# Shaping a nanobody against a TPR protein

The surface this nanobody covers is a mostly helical patch near the N-terminus of a TPR repeat-containing protein from Methanohalophilus, where hydrophobic side chains lie among charged ones. All structures and binding outcomes described here are computational predictions, not measurements.

Target sequence, possibly a single domain: MEGMAAEKWFQLGFHAEYPEDKIRCYSRVLEVEKDSLIWDNEAIALVWTNKGIAHSDLTEYQEAIRCFDHALELDGNNPDIWYNRGIVYS

Starting nanobody: QVQLQESGGGLVQAGGSLRLSCVASGRTFSDALVVWFRQAPGKERKFVAAIEETGSIDAESVKGRFTISRDNAKNTVHLQMNSLKPEDTAVYYCHSYYSVDGEDYWGKGTQVTVSS

Structure prediction before any mutation:
């Protein structure tokens, strides 16, 4: 049930125009899925990655790195996460 | 037969206020994620505000000016729109989503026109 609500928050964030809205929506996903057995680690890592990208778009680089590091804890060999993290240092 | 009916739209001068209502029949809002979207001519439909049991958010474009609220006794969600700008001109749609069965519903929309 919470997993389906999380999906709707994710879709709102994905389609949101402003990075601030993306961050708020993705944070709601992470809050709902905090103790979740519904979304797997790769799905949660995607949420952290997208939240990190939104932070980077706002030039909030420390927050972006923290988000990417959370994603890497869940999906540590994902090249897309490493790529996004690398962009912050460019 | 679940139906969402928006009301409260209209023509208002810049700086004015409007209060939109979305009333559901056939199903309660109490366990729904309810979202206001708006669509300006020639633009994509955009998120404005959302509310569910544990909280609400407002889109950055309307932060501090619009407030979403829910009245479960009347099965109604409101959007209080203050400090209106011509850029807020759009058709406003109410949308509800129910996680228990994945069903979602759309209203037919209400026009808001803000004159300068």
């Amino acid at each position: 049930m919470e997993g389906m609500a999380a999906e709707k928050w994710f879709q709102l964030g994905f389609h949101a125009e402003y990075p601030e809205d993306k961050i708020r929506c993705y944070s709601r996903v992470l809050e709902v899925e905090k103790d979740s057995l519904i979304w797997d680690n790769e799905a949660i890592a995607l949420v952290w990655t997208n939240k990190g990208i939104a932070h980077s778009d706002l030039t909030e680089y420390q927050e972006a790195i923290r988000c990417f590091d959370h994603a890497l804890e869940l999906d540590g060999n994902n090249p897309d996460i490493w790529y996004n993290r690398g962009i912050v240092y460019s | 037969q679940v139906q969402l009916q928006e009301s409260g739209g209209g023509l208002v001068q810049a700086g004015g206020s409007l209060r939109l209502s979305c009333v559901a029949s056939g199903r309660t809002f109490s366990d729904a994620l309810v979202v206001w979207f708006r669509q300006a001519p020639g633009k994509e439909r955009k998120f404005v505000a959302a509310i569910e049991e544990t909280g609400s958010i407002d889109a950055e474009s309307v932060k501090g000016r619009f407030t979403i609220s829910r009245d479960n006794a009347k099965n109604t969600v409101h959007l209080q729109m203050n400090s209106l700008k011509p850029e807020d001109t759009a058709v406003y749609y109410c949308h509800s989503y129910y996680s228990v069965d994945g069903e979602d519903y759309w209203g037919k929309g209400t026009q808001v026109t803000v004159s300068s």

Residues are numbered sequentially along each chain, without an antibody numbering scheme. Changes are always in the binder, and each variant is compared with the baseline, the best design so far.

## Variant 1

What does S to K at position 99, in CDR3, do?

Result: The calculation disfavors it. S99 lies against target M4 and A5 and hydrogen-bonds to the backbone of target M1. With lysine, no reliable pose emerges, suggesting that a long, charged side chain fits poorly here.

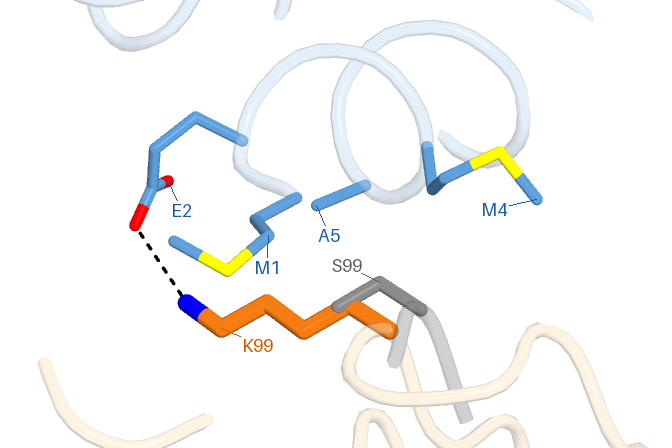
S to K at position 99 near target M1, E2, M4 and A5, with the old side chain gray, the new one orange and target residues blue. Dashes in these pictures mark polar contacts in a single prediction; the text counts only contacts that most of the models share.

## Variant 2

How do G to V at position 55 and A to I at position 59, both in CDR2, fare?

Result: The pair is predicted to bind more tightly and becomes the baseline. Both original residues only graze the target, whereas V55 rests on target R28 and I59 on target D21, probably using the carbon portions of those charged side chains. Binder F47 shifts from target D21 to C25, and binder E52 gains a hydrogen bond to target W9.

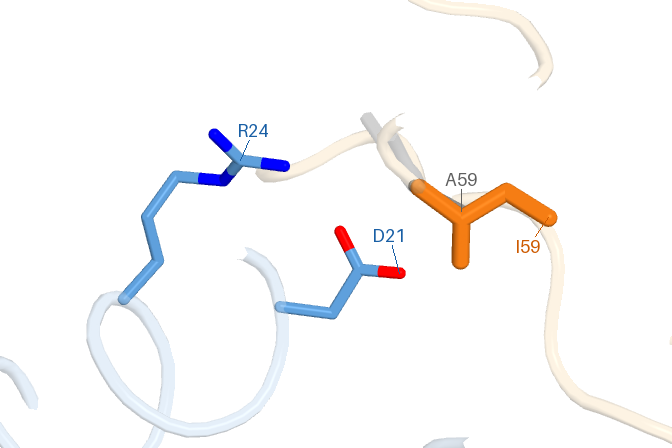
A to I at position 59, near target D21 and R24.

## Variant 3

What follows from L to I at position 33 in CDR1, with S to A at position 99?

Result: The calculation favors this variant, and both changes are kept. I33 retains leucine's contacts with target K8 and W9 and adds A5, perhaps because it branches nearer the backbone. A99, like serine, sits against target M4 and A5.

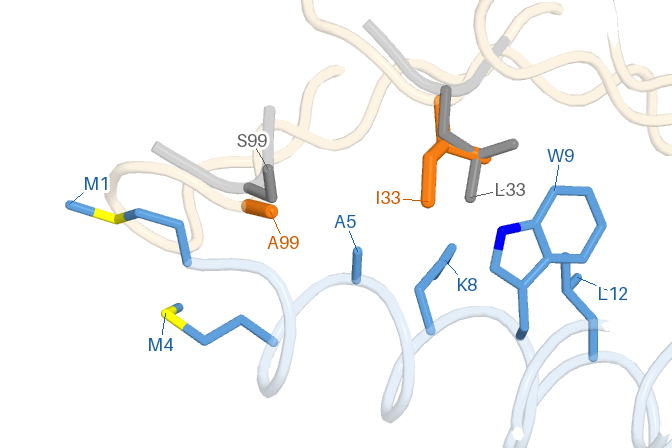
L to I at position 33 and S to A at position 99, with target M1, M4, A5, K8, W9 and L12.

## Variant 4

What about E to Y at position 52 in CDR2, with H to Q at position 95 in CDR3?

Result: Predicted binding is far weaker, with no dependable pose. In the baseline, E52 hydrogen-bonds to target W9 and forms a salt bridge with target R28, while H95 hydrogen-bonds to target K8. Tyrosine cannot supply the charge for that bridge, a plausible cause.

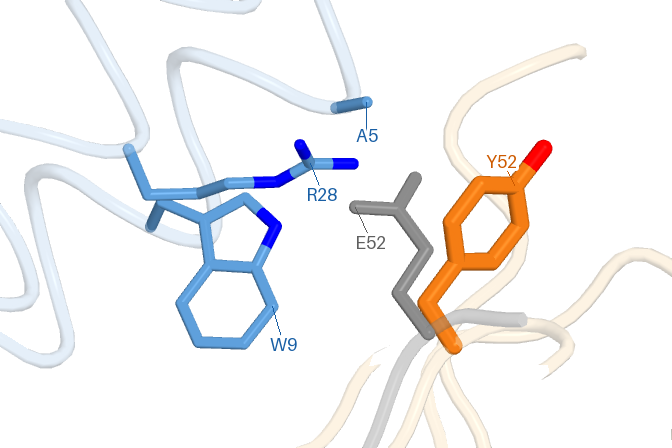
E to Y at position 52, overlaid on the baseline pose beside target A5, W9 and R28.

## Variant 5

How does the model treat E to N at position 52 with I to N at position 59?

Result: It strongly disfavors them and finds no convincing placement. Asparagine can hydrogen-bond, but it lacks both the charge E52 offers target R28 and the nonpolar surface I59 offers target D21.

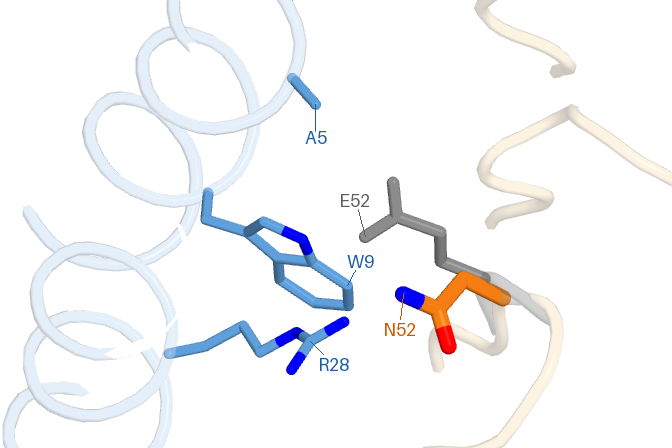
E to N at position 52, near target A5, W9 and R28.

## Variant 6

What comes of A to Y at position 50 in CDR2, with Y to W at position 97 in CDR3?

Result: Much weaker binding is predicted, and the pose becomes uncertain. A50 lies against target W9 and Y97 against target K8. Either enlargement could crowd these contacts.

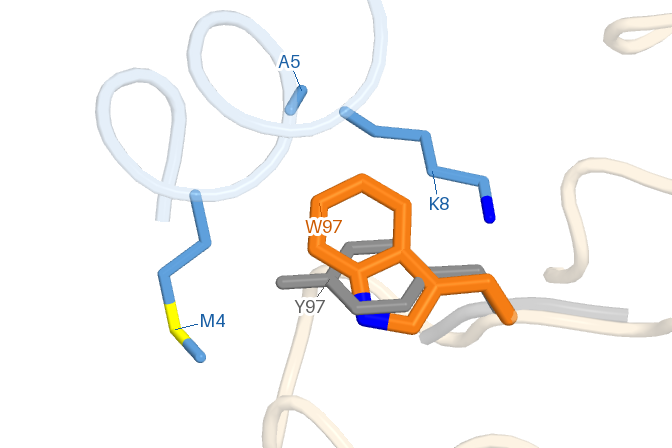
Y to W at position 97, near target M4, A5 and K8.

## Variant 7

What happens with E to W at position 52 and D to V at position 58, also in CDR2?

Result: The calculation heavily disfavors the pair, which has no trustworthy pose. D58 hydrogen-bonds to target R24 through its backbone, which valine could also do. Suspicion therefore leans toward the bulky, neutral tryptophan facing target W9 and R28.

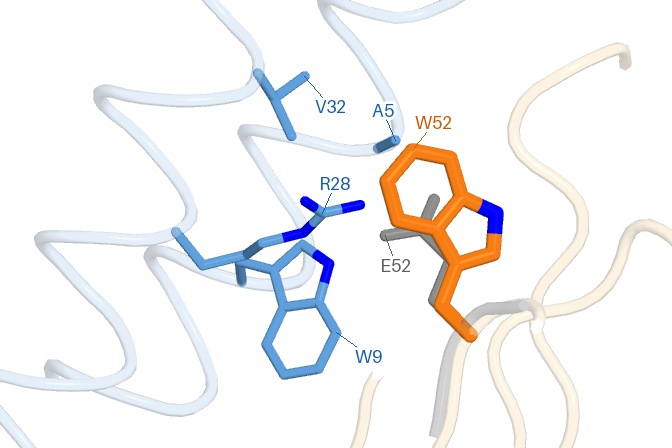
E to W at position 52, overlaid on the baseline pose with target A5, W9, R28 and V32.

## Variant 8

Where do V to M at position 35, in CDR1, and V to A at position 55 lead?

Result: This variant is predicted to bind more weakly. M35 keeps valine's contact with target L12 and also reaches K8, but A55 loses hold of target R28, and binder I33 slips off target A5. The losses appear to outweigh the gain.

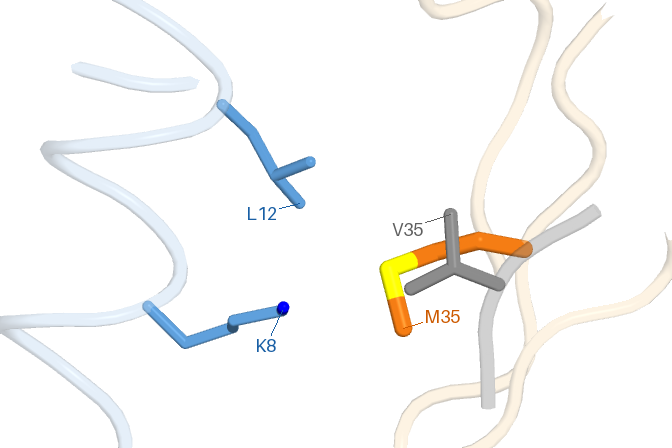
V to M at position 35, near target K8 and L12.

## Variant 9

What is the effect of E to H at position 52 with V to N at position 55?

Result: The calculation disfavors it. H52 still leans on target W9, and N55, like valine, on target R28. However, glutamate's hydrogen bond and salt bridge are gone, which likely explains the decline.

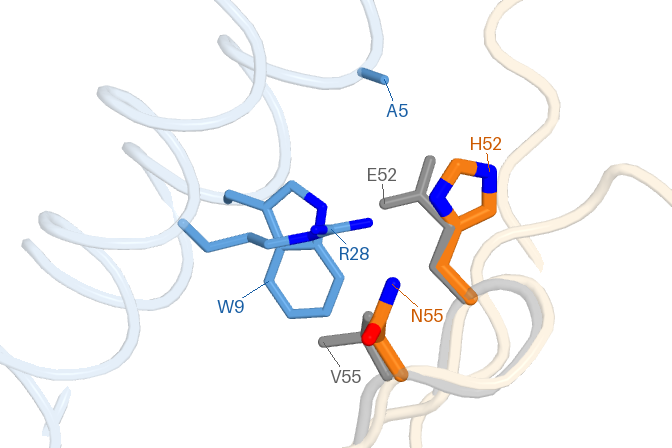
E to H at position 52 and V to N at position 55, with target A5, W9 and R28.

## Variant 10

How do D to W at position 58 and D to I at position 101, in CDR3, compare?

Result: They are predicted to bind far more weakly. W58 preserves the backbone hydrogen bond to target R24, and I101 gives up only a marginal contact with target M4. These contacts do not explain so large a drop.

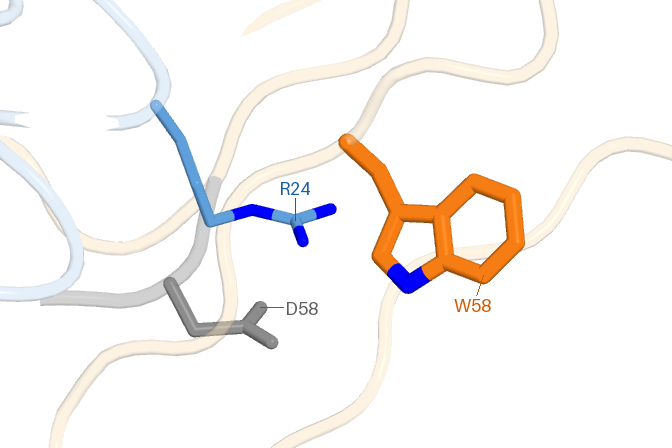
D to W at position 58 near target R24, with the baseline binder overlaid on the new pose.

## Variant 11

What about I to L at position 33, with I to V at position 57 and D to Y at position 58 in CDR2?

Result: The combination is strongly disfavored by the calculation and yields no reliable pose. I33 covers target A5, K8 and W9, while I57 spans target W9, R24 and C25. Reshaping both may loosen the fit around W9, though the tyrosine near target R24 could also contribute.

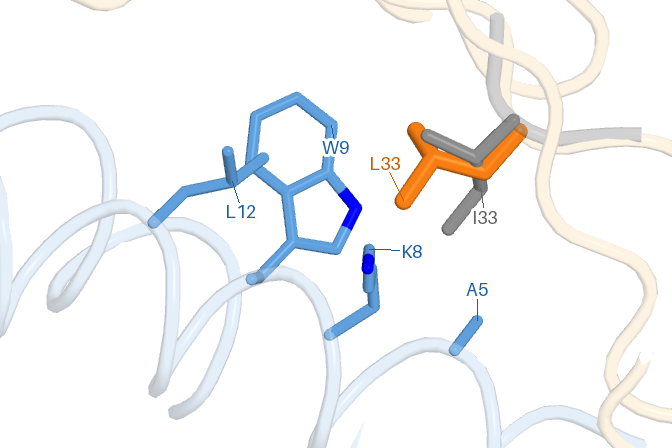
I to L at position 33, near target A5, K8, W9 and L12.

## Variant 12

What does A to F at position 50 do alone?

Result: Predicted binding weakens sharply, leaving no credible pose. Alanine's methyl group already meets target W9, so a ring probably has no room. The same crowding could account for variant 6.

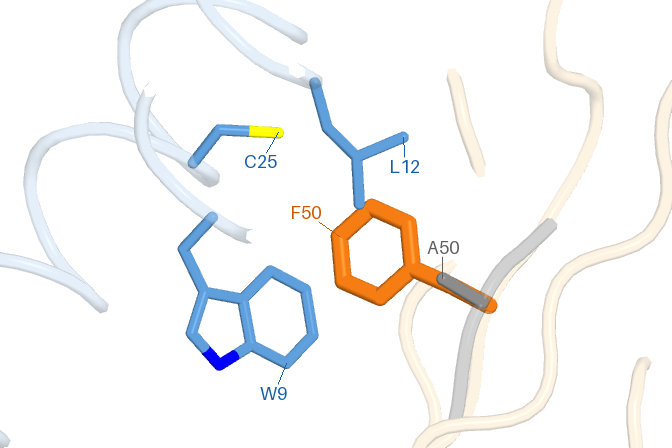
A to F at position 50, near target W9, L12 and C25.

## Variant 13

How do E to V at position 52 and A to W at position 99 fare?

Result: The calculation strongly disfavors them and cannot place the binder with confidence. Valine offers no polar group to target W9 or R28, and tryptophan may be too large beside target M4 and A5.

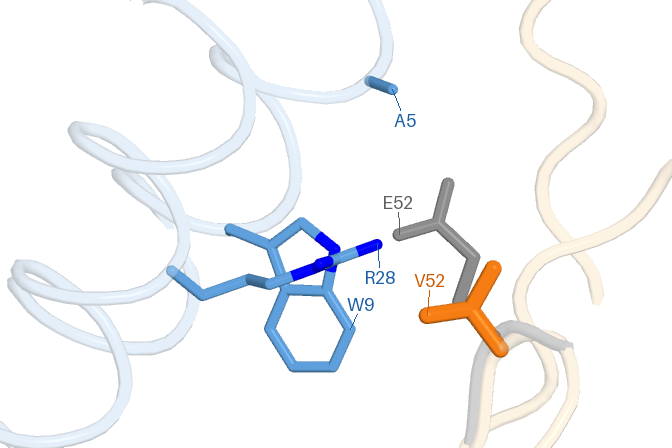
E to V at position 52, overlaid on the baseline pose near target A5, W9 and R28.

## Variant 14

What does E to D at position 52 do alone?

Result: Tighter binding is predicted, and D52 joins the baseline. Aspartate keeps the packing and hydrogen bond with target W9 and the salt bridge with target R28, while binder Y97 gains contact with target M4. The shorter acid may hold the same partners with less flexibility.

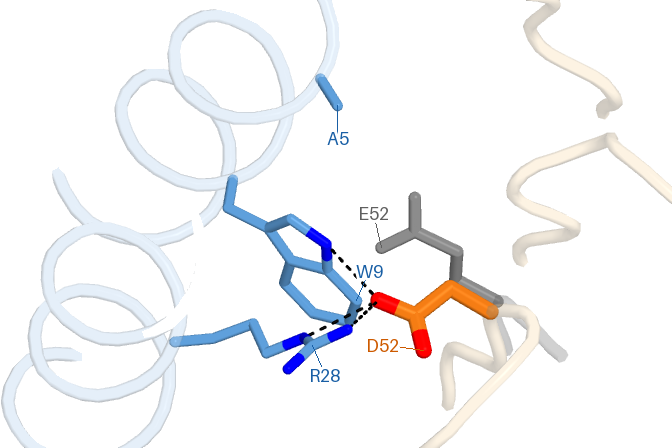
E to D at position 52, near target A5, W9 and R28.

## Variant 15

What follows from D to S at position 52 with Y to R at position 97?

Result: The pair is heavily disfavored by the calculation, and no firm pose emerges. Serine cannot form the salt bridge to target R28. Arginine replaces a ring lying on target M4 and K8 with a positive charge that K8 may repel.

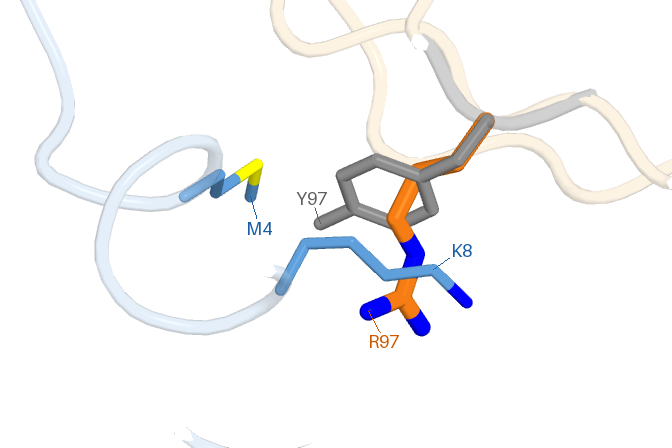
Y to R at position 97, overlaid on the baseline pose with target M4 and K8.

## Variant 16

What happens in CDR3 with Y to R at position 97, A to V at position 99 and G to Y at position 102?

Result: Far weaker binding is expected, without a dependable pose. All three original residues meet target M4, G102 only faintly. Added bulk there, or arginine's charge near target K8, could be responsible.

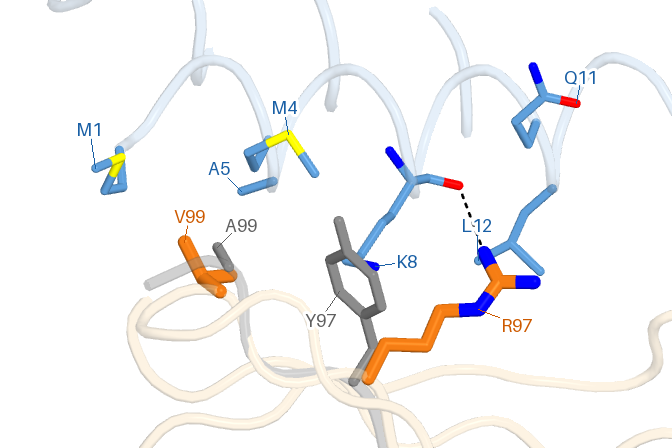
Y to R at position 97 and A to V at position 99, with target M1, M4, A5, K8, Q11 and L12.

## Variant 17

What comes of T to K at position 54 in CDR2, D to E at position 58 and H to Q at position 95?

Result: The calculation favors the set, and all three are carried forward. Like their predecessors, K54 only brushes target R28, E58 makes a backbone hydrogen bond to target R24, and Q95 hydrogen-bonds to target K8, so the contacts leave the gain unexplained. Glutamine's acceptance here points to tyrosine as the trouble in variant 4.

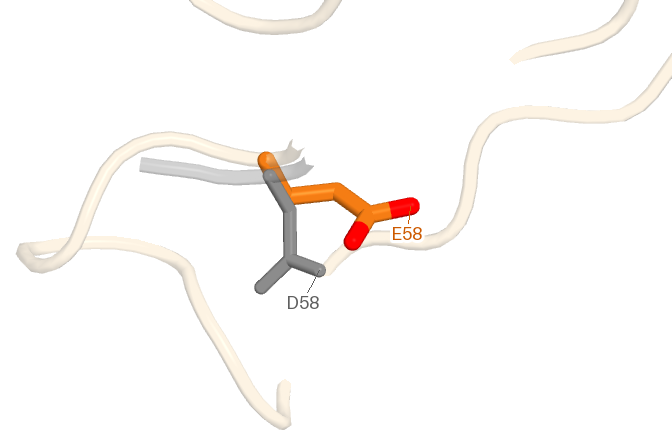
D to E at position 58, with no target residue close enough to draw.

## Variant 18

How do I to V at position 59 and Y to L at position 97 compare?

Result: Predicted binding is about level, and the baseline stays. V59 still touches target D21 and L97 still touches target K8, suggesting that smaller nonpolar groups suffice. Tyrosine's hydrogen bond to the target M4 backbone disappears, as does binder A99's contact with M4, while binder E60 gains contact with target Y18.

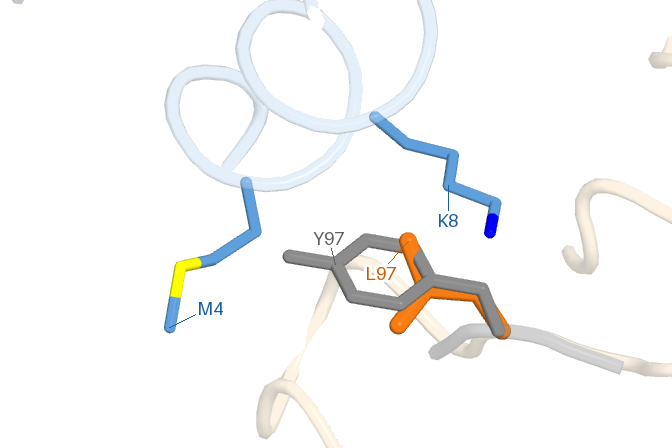
Y to L at position 97, near target M4 and K8.

## Variant 19

What about I to L at position 33, D to S at position 52 and I to N at position 57?

Result: The variant is predicted to bind much more weakly. L33 misses target A5, S52 loses the salt bridge to target R28, and N57 leaves target R24 and C25. Both S52 and N57 only graze target W9, and the binder's K46 salt bridge to target E17 and E58 hydrogen bond to target R24 also vanish. Thinner packing around W9 may loosen the wider interface.

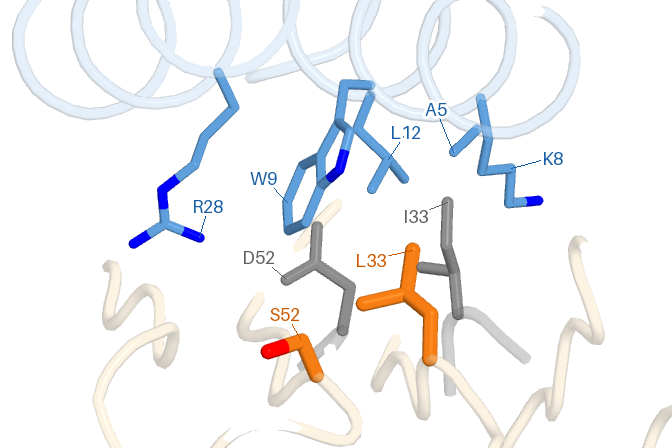
I to L at position 33 and D to S at position 52, with target A5, K8, W9, L12 and R28.

## The final design

Variant 17 is the best overall. The calculation favors it by a wide margin over the start and models its interface with confidence.

Final sequence: QVQLQESGGGLVQAGGSLRLSCVASGRTFSDAIVVWFRQAPGKERKFVAAIDEKVSIEIESVKGRFTISRDNAKNTVHLQMNSLKPEDTAVYYCQSYYAVDGEDYWGKGTQVTVSS

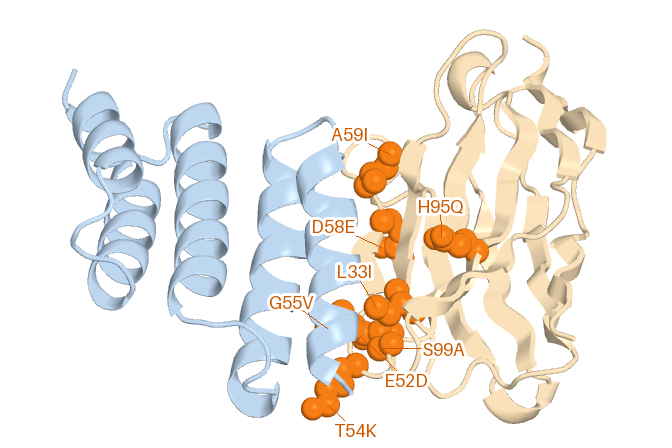
The final complex, with the target pale blue, the binder pale orange and side chains that differ from the start as orange spheres.

## What this target wants

The predictions favor a close fit around target W9: alanine at binder position 50, isoleucine at 33 and 57, and valine at 55, which also covers target R28. Position 52 does best with an acid, preferably aspartate, that links W9 and R28.

Toward the target's N-terminus, favored designs have a small residue at 99, a hydrogen-bonding partner for target K8 at 95, and tyrosine at 97, where leucine appears tolerable. Elsewhere, they have a branched nonpolar residue at 59 against target D21 and an acid at 58. Binder V35 and F47 cover target L12, while K46 and E60 form salt bridges with target E17 and R24; no variant tests positions 46, 47 or 60.

The calculations argue against rings at 50 and lysine at 99. Variants that remove the acid at 52, put arginine at 97, shorten 57 or place an aromatic residue at 58 are also disfavored, although each of those changes comes with others that may share the blame.